# Varying a nanobody against a Burkholderiales POTRA domain

The surface covered by this nanobody, on a POTRA domain-containing protein from Burkholderiales, consisted of an exposed strand, the loop leading into it, and a second loop alongside. All structures and effects described here are computed predictions, plausible but untested.

Target sequence: MRQTEQMMRQSQMQRSSQMREALPPAMVMSESTLLTVQVFKFSGNQLFTAEQLQSVVAGYANRPLNQHDLKHLTDAVSAAYRQAGWLVQAYIPRQDLSNGEITVQVIESIPPNKSLR

Starting nanobody: DVQLVESGGGLVQPGGSLRLSCAASGFTFSSYAMGWFRQAPGKEREFIGAISGSGLLTFYAVSEWGRFTISRDNSKNTLYLQMNSLRPEDTAVYYCAAARELDFGNEDDYDYWGQGTLVTVSS

Structure prediction before any mutation:
């Protein structure tokens, strides 16, 4: 039981690393700059809807954020998945910010098949 | 024929308020991010803040948040900087600038610059 679950988590982590290597690097903010975001978007989220993830990050909208706050935001997304039994990675990639939207990239591995184990 | 023209500068007493405007022409204003910078005599130009083309994303230098507010009116092709609680160290020439892509206040990403408007904070 535990070993099978551990093997599934290891496989999920391996696939997440492979996908991450193909994606843009993380966005880096100056430590001297604050960012206020009205709209967060999500990509790669098949296990949760955008609406569910919006509720996870709602407290970060419309207030000044530094780099540490952005890390806390992506950690909150990862934690929501972990509470549901999934090990994923979430990050904010370098992206075109001119339209005023911030996309959070979620890297989901093949979901563990809990009902068959 | 791109032009950015700042206005609203002048002499103001410490603790006072001032609103700067930047009138834009010669490009599709709503497609560009806009930024405010300032340069005090003998100092390097410093970033104040920026706003995305839609206005949904704003950046501020940490030292300026809470006192300065950036806004834009895309129907008037105008960028604004509201400055409150002004201090003598806010004395500088203030510049607006336009960029196709925001990169957190990096001057090199700004394609177009205004000529500046002088703000003097003194009793």
């Amino acid at each position: 039981m535990r070993q099978t679950e551990q093997m599934m988590r290891q496989s999920q982590m391996q696939r997440s690393s492979q996908m991450r290597e193909a994606l843009p690097p993380a966005m880096v903010m100056s430590e001297s700059t604050l960012l206020t975001v009205q709209v967060f978007k999500f990509s790669g989220n098949q296990l949760f809807t955008a609406e569910q993830l919006q509720s996870v990050v709602a407290g970060y909208a419309n207030r000044p954020l530094n780099q540490h706050d952005l890390k806390h935001l992506t950690d909150a997304v990862s934690a929501a998945y972990r509470q549901a039994g999934w090990l994923v990675q979430a990050y904010i990639p370098r992206q075109d910010l001119s339209n005023g939207e911030i996309t959070v990239q979620v890297i989901e591995s093949i979901p563990p098949n809990k009902s068959l184990r | 024929d791109v032009q950015l023209v700042e206005s609203g500068g002048g002499l103001v007493q410490p603790g006072g308020s001032l609103r700067l405007s930047c009138a834009a022409s010669g490009f599709t204003f709503s497609s560009y991010a806009m930024g405010w910078f300032r340069q005090a005599p003998g100092k390097e130009r410093e970033f104040i803040g920026a706003i995305s083309g839609s206005g949904l994303l704003t950046f501020y230098a940490v030292s300026e948040w809470g006192r300065f507010t950036i806004s834009r009116d895309n129907s008037k092709n105008t960028l604004y900087l509201q400055m409150n609680s002004l201090r003598p160290e806010d004395t500088a020439v203030y510049y607006c600038a336009a960029a196709r892509e925001l990169d957190f206040g990096n001057e090199d990403d700004y394609d177009y610059w205004g000529q500046g408007t002088l703000v003097t904070v003194s009793s």

Residues are numbered sequentially along each chain, not by an antibody scheme. The binder's CDR2 and adjoining framework paired with the target backbone from S32 to Q38. CDR2 and CDR3 also met the target loop spanning R94 to G100.

## Round 1: S54E

In CDR2, binder S54 hydrogen-bonded to the backbone of target N99. With S54E, the binder was predicted to bind less strongly, and the start remained the running best. The variant could not be placed reliably, but glutamate may have been too long to use this site and could not donate serine's hydrogen bond.

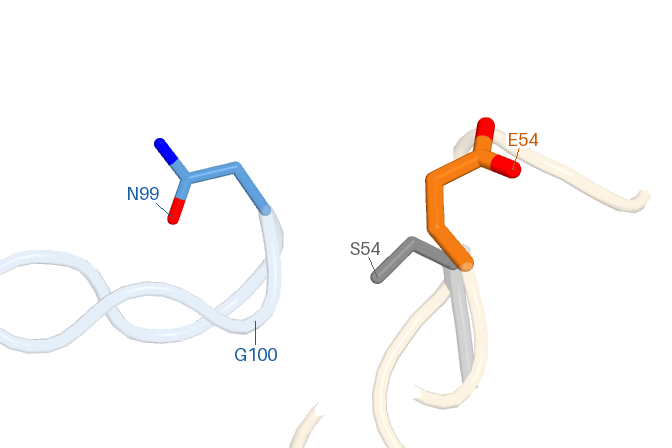
S54E beside target N99 and G100, with the old side chain gray, the new one orange and target residues blue. In every panel, a dashed line is a polar contact in that particular model; the description keeps to bonds found in a majority of the models.

## Round 2: L57N

Binder L57, also in CDR2, nestled among target L35, L97, G100 and I102. After L57N, predicted affinity decreased, so leucine stayed. No dependable binding geometry emerged, though a polar amide presumably suited this hydrophobic patch poorly.

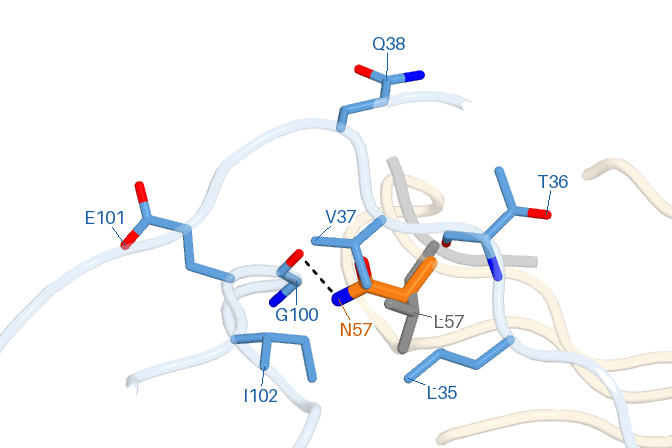
L57N with target L35, V37, G100 and I102.

## Round 3: F104K

In CDR3, binder F104 rested against target M27, M29 and L97. Carrying F104K, the binder was unchanged in modelled binding, and the running best stood. Lysine only grazed target V28 and T33, while binder E101 no longer sat near the like-charged target D96. Reduced repulsion may have offset the lost packing.

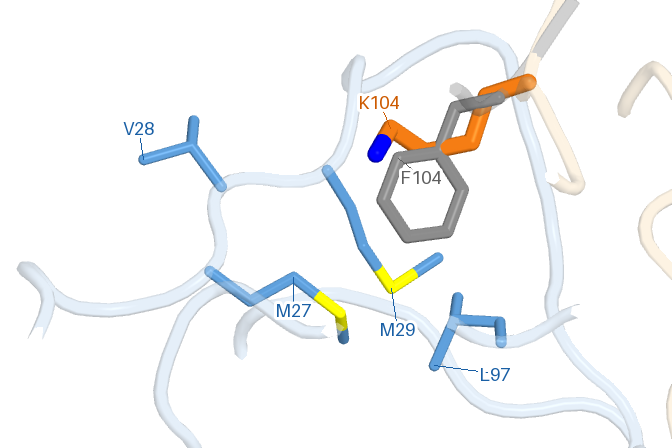
F104K with target M27, V28, M29 and L97.

## Round 4: L56Y

Binder L56 in CDR2 shared a backbone hydrogen bond with target Q38 and touched both Q38 and G100. With L56Y, the binder ended up binding about as well in the model, and leucine was kept. Tyrosine made the same contacts, so its ring apparently added little.

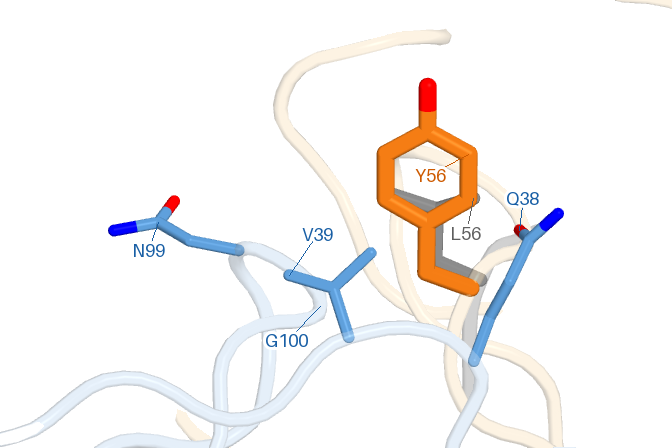
L56Y near target Q38 and G100.

## Round 5: F59M

Binder F59 in CDR2 lay against target T33, L35 and L97. The computed verdict on F59M was an improved binder, which became the running best. Methionine retained only the contact with target L35. The contacts alone did not explain the gain, although a flexible chain may have fitted more easily than a rigid ring.

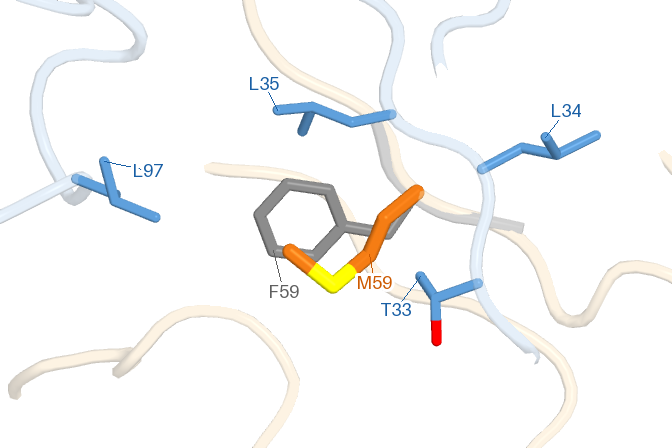
F59M among target T33, L34, L35 and L97.

## Round 6: M59Y

Binder M59 leaned on target L35. The predicted effect of M59Y was weaker binding, so methionine stayed. Tyrosine hydrogen-bonded to target T33 and touched T33, L34 and L35. Both aromatic residues thus reached more of the target than methionine yet fared worse, suggesting that accommodating a ring here carried a cost.

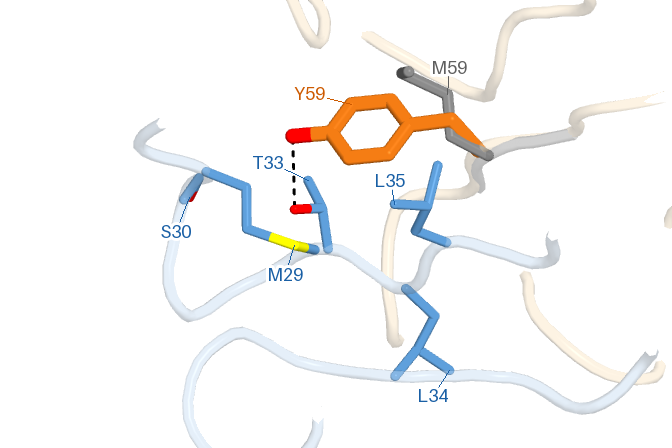
M59Y beside target T33, L34 and L35.

## Round 7: S52G

Binder S52 in CDR2 sat against target S98. Once given S52G, the binder was expected to bind less strongly, and serine was retained. Glycine hardly reached target S98, and binder L56 lost its backbone bond to target Q38. Added flexibility may have loosened CDR2, outweighing any relief as binder E101 parted from target D96.

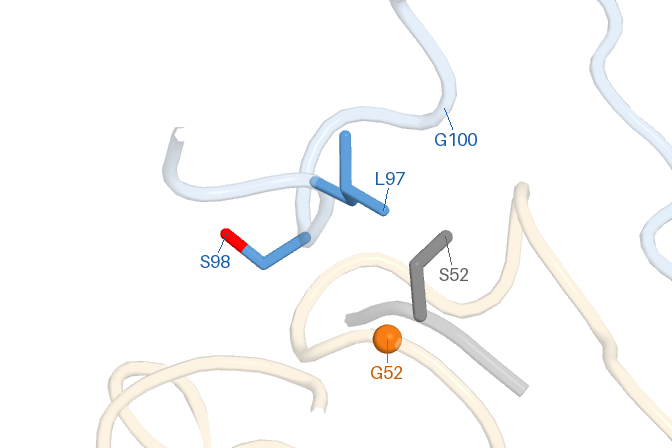
S52G near target L97, S98 and G100.

## Round 8: G105D

Binder G105 in CDR3 had no lasting contact with the target. With G105D, predicted affinity increased, and the substitution joined F59M in the running best. Aspartate hydrogen-bonded to target T33, and binder L102 gained a backbone bond to target L97. The benefit may have come from either bond or from restraining a flexible loop.

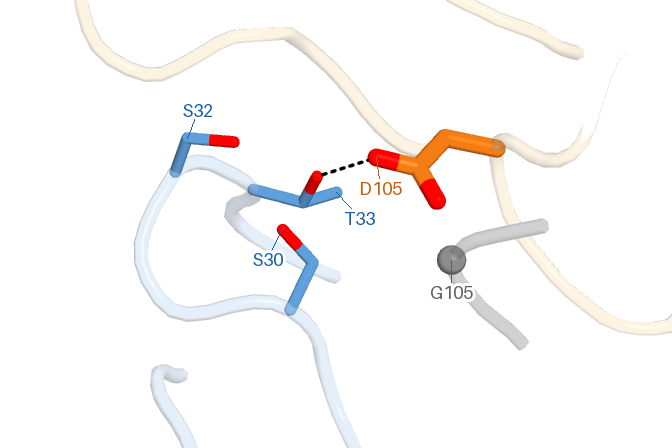
G105D with target S30, S32 and T33.

## Round 9: T58Q

Binder T58 in CDR2 paired with target T36, backbone to backbone. Carrying T58Q, the binder matched the running best in computed binding and was set aside. The bond survived, as main-chain bonds often do when side chains change. A new contact between binder W65 and target T36 brought no evident benefit.

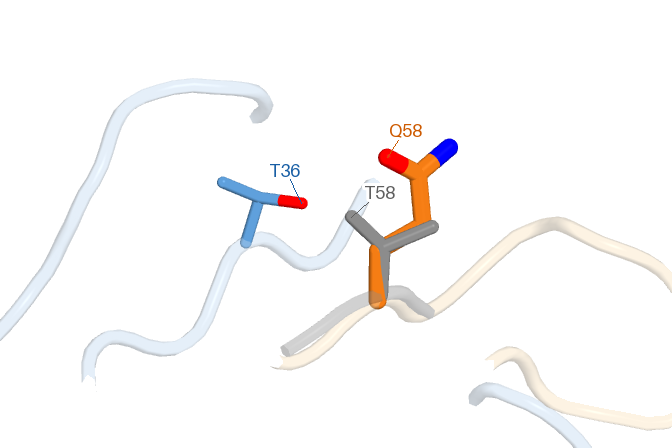
T58Q opposite target T36.

## Round 10: D103Y

Binder D103 in CDR3 formed a salt bridge with target R94. With D103Y, the binder ended up with far better predicted binding and became the running best. Tyrosine lay along target R94, Q95 and D96. Binder D105 also settled against target T33, while binder L56 and F104 lost touch with target G100 and L97, respectively. Exposed salt bridges compete with water, so covering this loop with a broad ring was probably worth more than the charge pair.

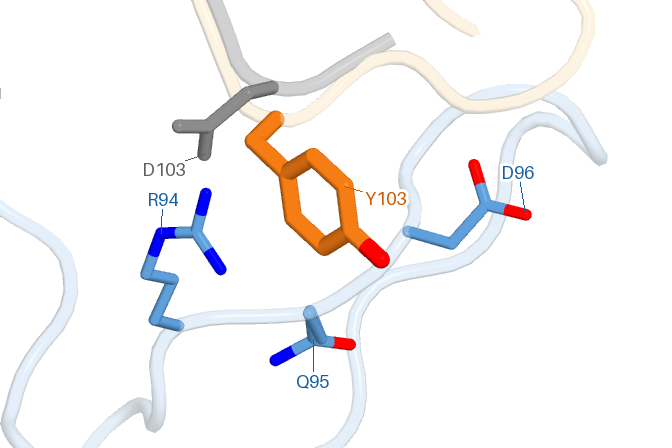
D103Y alongside target R94, Q95 and D96.

## Round 11: L56H

Binder L56 still touched target Q38 and bonded to its backbone. The modelled verdict on L56H was an equivalent binder, and leucine remained. Histidine preserved those contacts and added a hydrogen bond to target Q38, which perhaps merely replaced one with water.

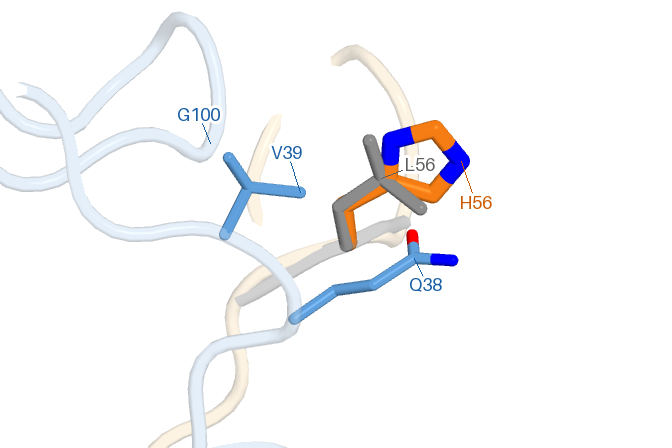
L56H near target Q38, V39 and G100.

## Round 12: D105P

Binder D105 touched and hydrogen-bonded to target T33. D105P was predicted to make binding neither stronger nor weaker, so aspartate stayed. Proline only brushed target V28 and R94. Binder F104 exchanged target S30 for M27 and L97, and binder L102 left target S98. Since proline served without the bond to T33, the earlier gain may have owed much to replacing glycine.

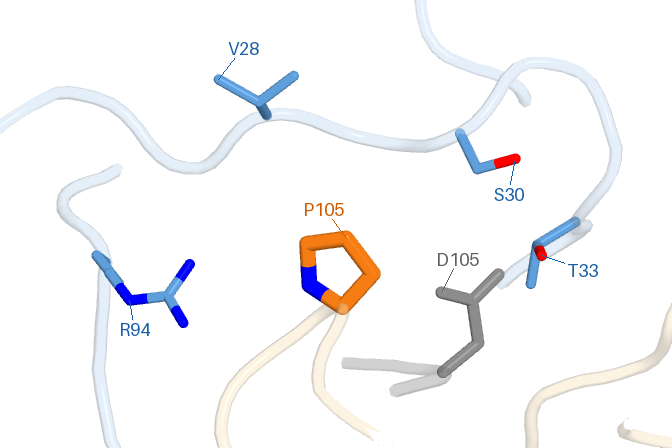
D105P with target V28, S30, T33 and R94.

## Round 13: F104L

Binder F104 now rested on target M29, S30 and T33. With F104L, the binder was expected to bind just as strongly, and the running best stood. Leucine met target M27 and M29, while binder M59 replaced D105 in packing against target T33. This loop seemed to accept alternative packing arrangements.

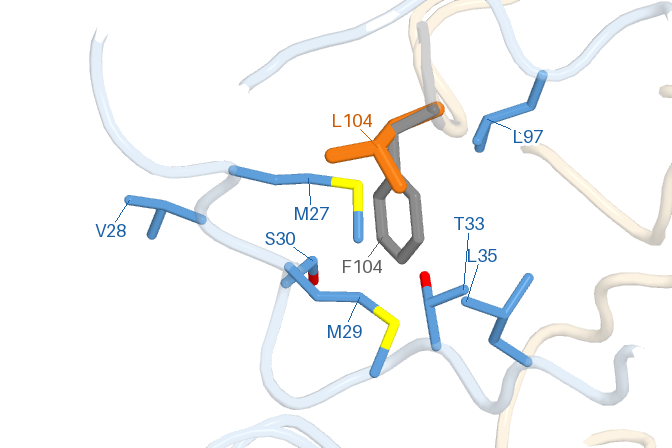
F104L among target M27, M29, S30 and T33.

## Round 14: E101Y

Binder E101 in CDR3 touched target D96, bringing negative charges together. After E101Y, computed affinity stayed put, and glutamate was kept. Tyrosine maintained the contact without the charge, suggesting that the repulsion had cost little.

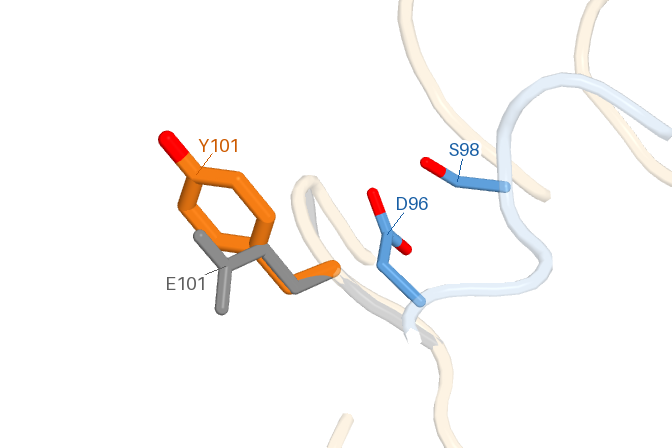
E101Y near target D96 and S98.

## Round 15: E101R

This substitution reversed the charge of binder E101, next to target D96. Carrying E101R, the binder was level with the running best in predicted binding and was not adopted. Arginine touched target D96 without forming a salt bridge, and binder D105 gained a hydrogen bond to target S30. Water may have screened the charges here.

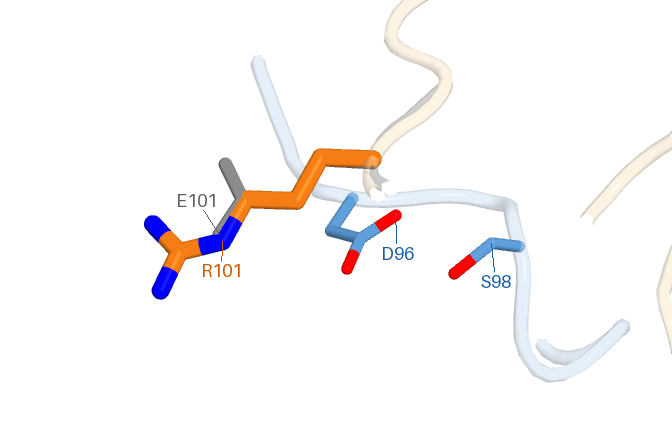
E101R near target D96 and S98.

## Round 16: T58S

Binder T58 held its backbone bond to target T36. With T58S, the binder ended up binding about as well in the model, and threonine stayed. The bond persisted, and binder F104 picked up a contact with target L35. As with glutamine, the backbone appeared to matter more than the side chain.

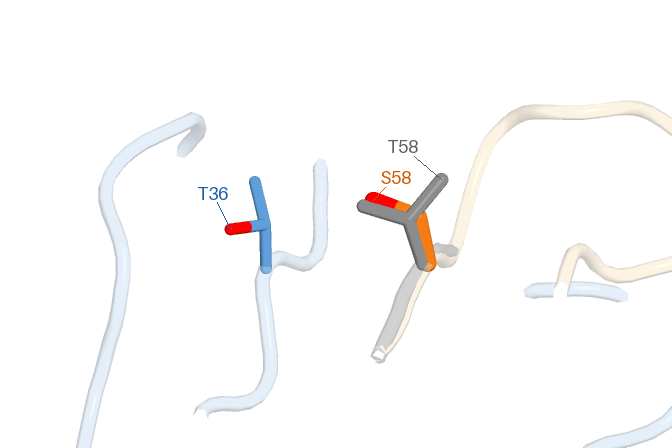
T58S opposite target T36.

## Round 17: L102Q

Binder L102 in CDR3 hydrogen-bonded through its backbone to target D96 and L97, and rested on S98. The computed verdict on L102Q was a severely impaired binder, so leucine remained. Glutamine instead bonded to the backbone of target Q95 and touched Q95 and D96. Binder A33 and R100 lost their hold on target S98, and binder L56 its packing against target Q38. The polar side chain probably pulled CDR3 out of position, and new contacts from binder S54 and M59 did not compensate.

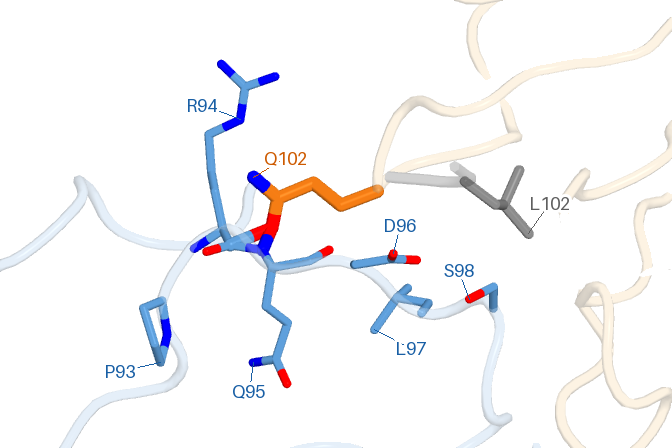
L102Q along target residues P93 to S98.

## Round 18: F104V

Binder F104 lay against target M29, S30 and T33. The expected effect of F104V was neither stronger nor weaker binding, and phenylalanine was kept. Valine met target M27 and M29, much as leucine had, and binder L102 gained packing against target L97. The ring again appeared dispensable.

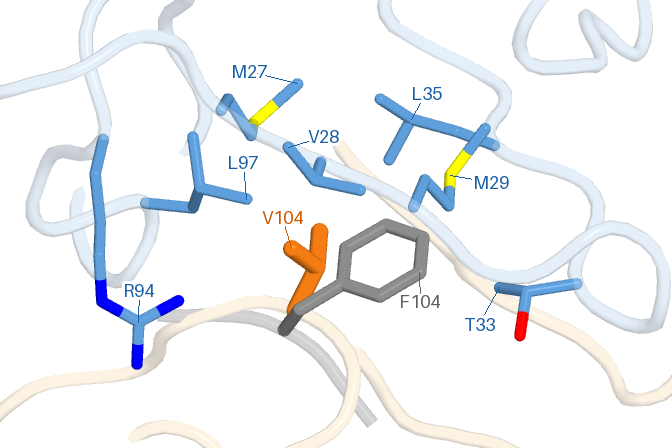
F104V among target M27, M29, T33 and L97.

## What this target wants from a binder

The best design overall carried F59M/D103Y/G105D and was predicted to bind far better than the start.

Final nanobody: DVQLVESGGGLVQPGGSLRLSCAASGFTFSSYAMGWFRQAPGKEREFIGAISGSGLLTMYAVSEWGRFTISRDNSKNTLYLQMNSLRPEDTAVYYCAAARELYFDNEDDYDYWGQGTLVTVSS

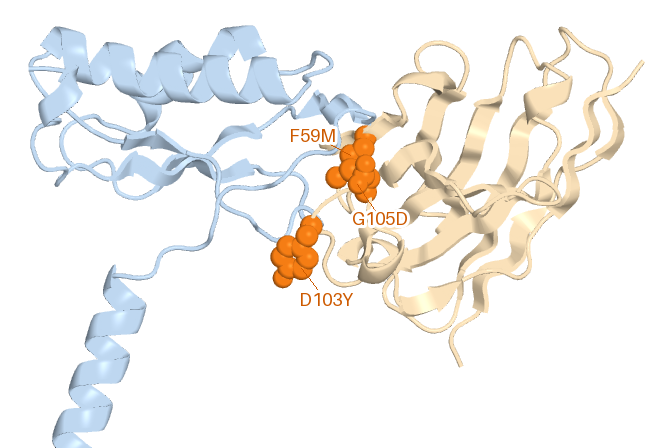
The final complex, with the target pale blue, the binder pale orange and the F59M/D103Y/G105D side chains as orange spheres.

Along the target strand, the predictions favored backbone pairing through binder positions 56, 58, 60 and 62, with W65 against target L34 and P64, although positions 60, 62 and 65 were never varied. In CDR2, they preferred hydrophobic leucine at 57, flexible methionine over an aromatic ring at 59, and serines at 52 and 54.

Against the target loop from R94 to S98, they favored leucine at binder position 102 and tyrosine at 103, the sites of the largest effects. At binder position 105, aspartate was preferred to glycine, and proline served about equally. Binder positions 56, 58, 101 and 104 tolerated every side chain tried.

The predictions argued against polar amides at binder positions 57 and 102, glutamate at 54 and glycine at 52. An extra hydrogen bond or an opposite charge was not, by itself, enough to improve predicted binding.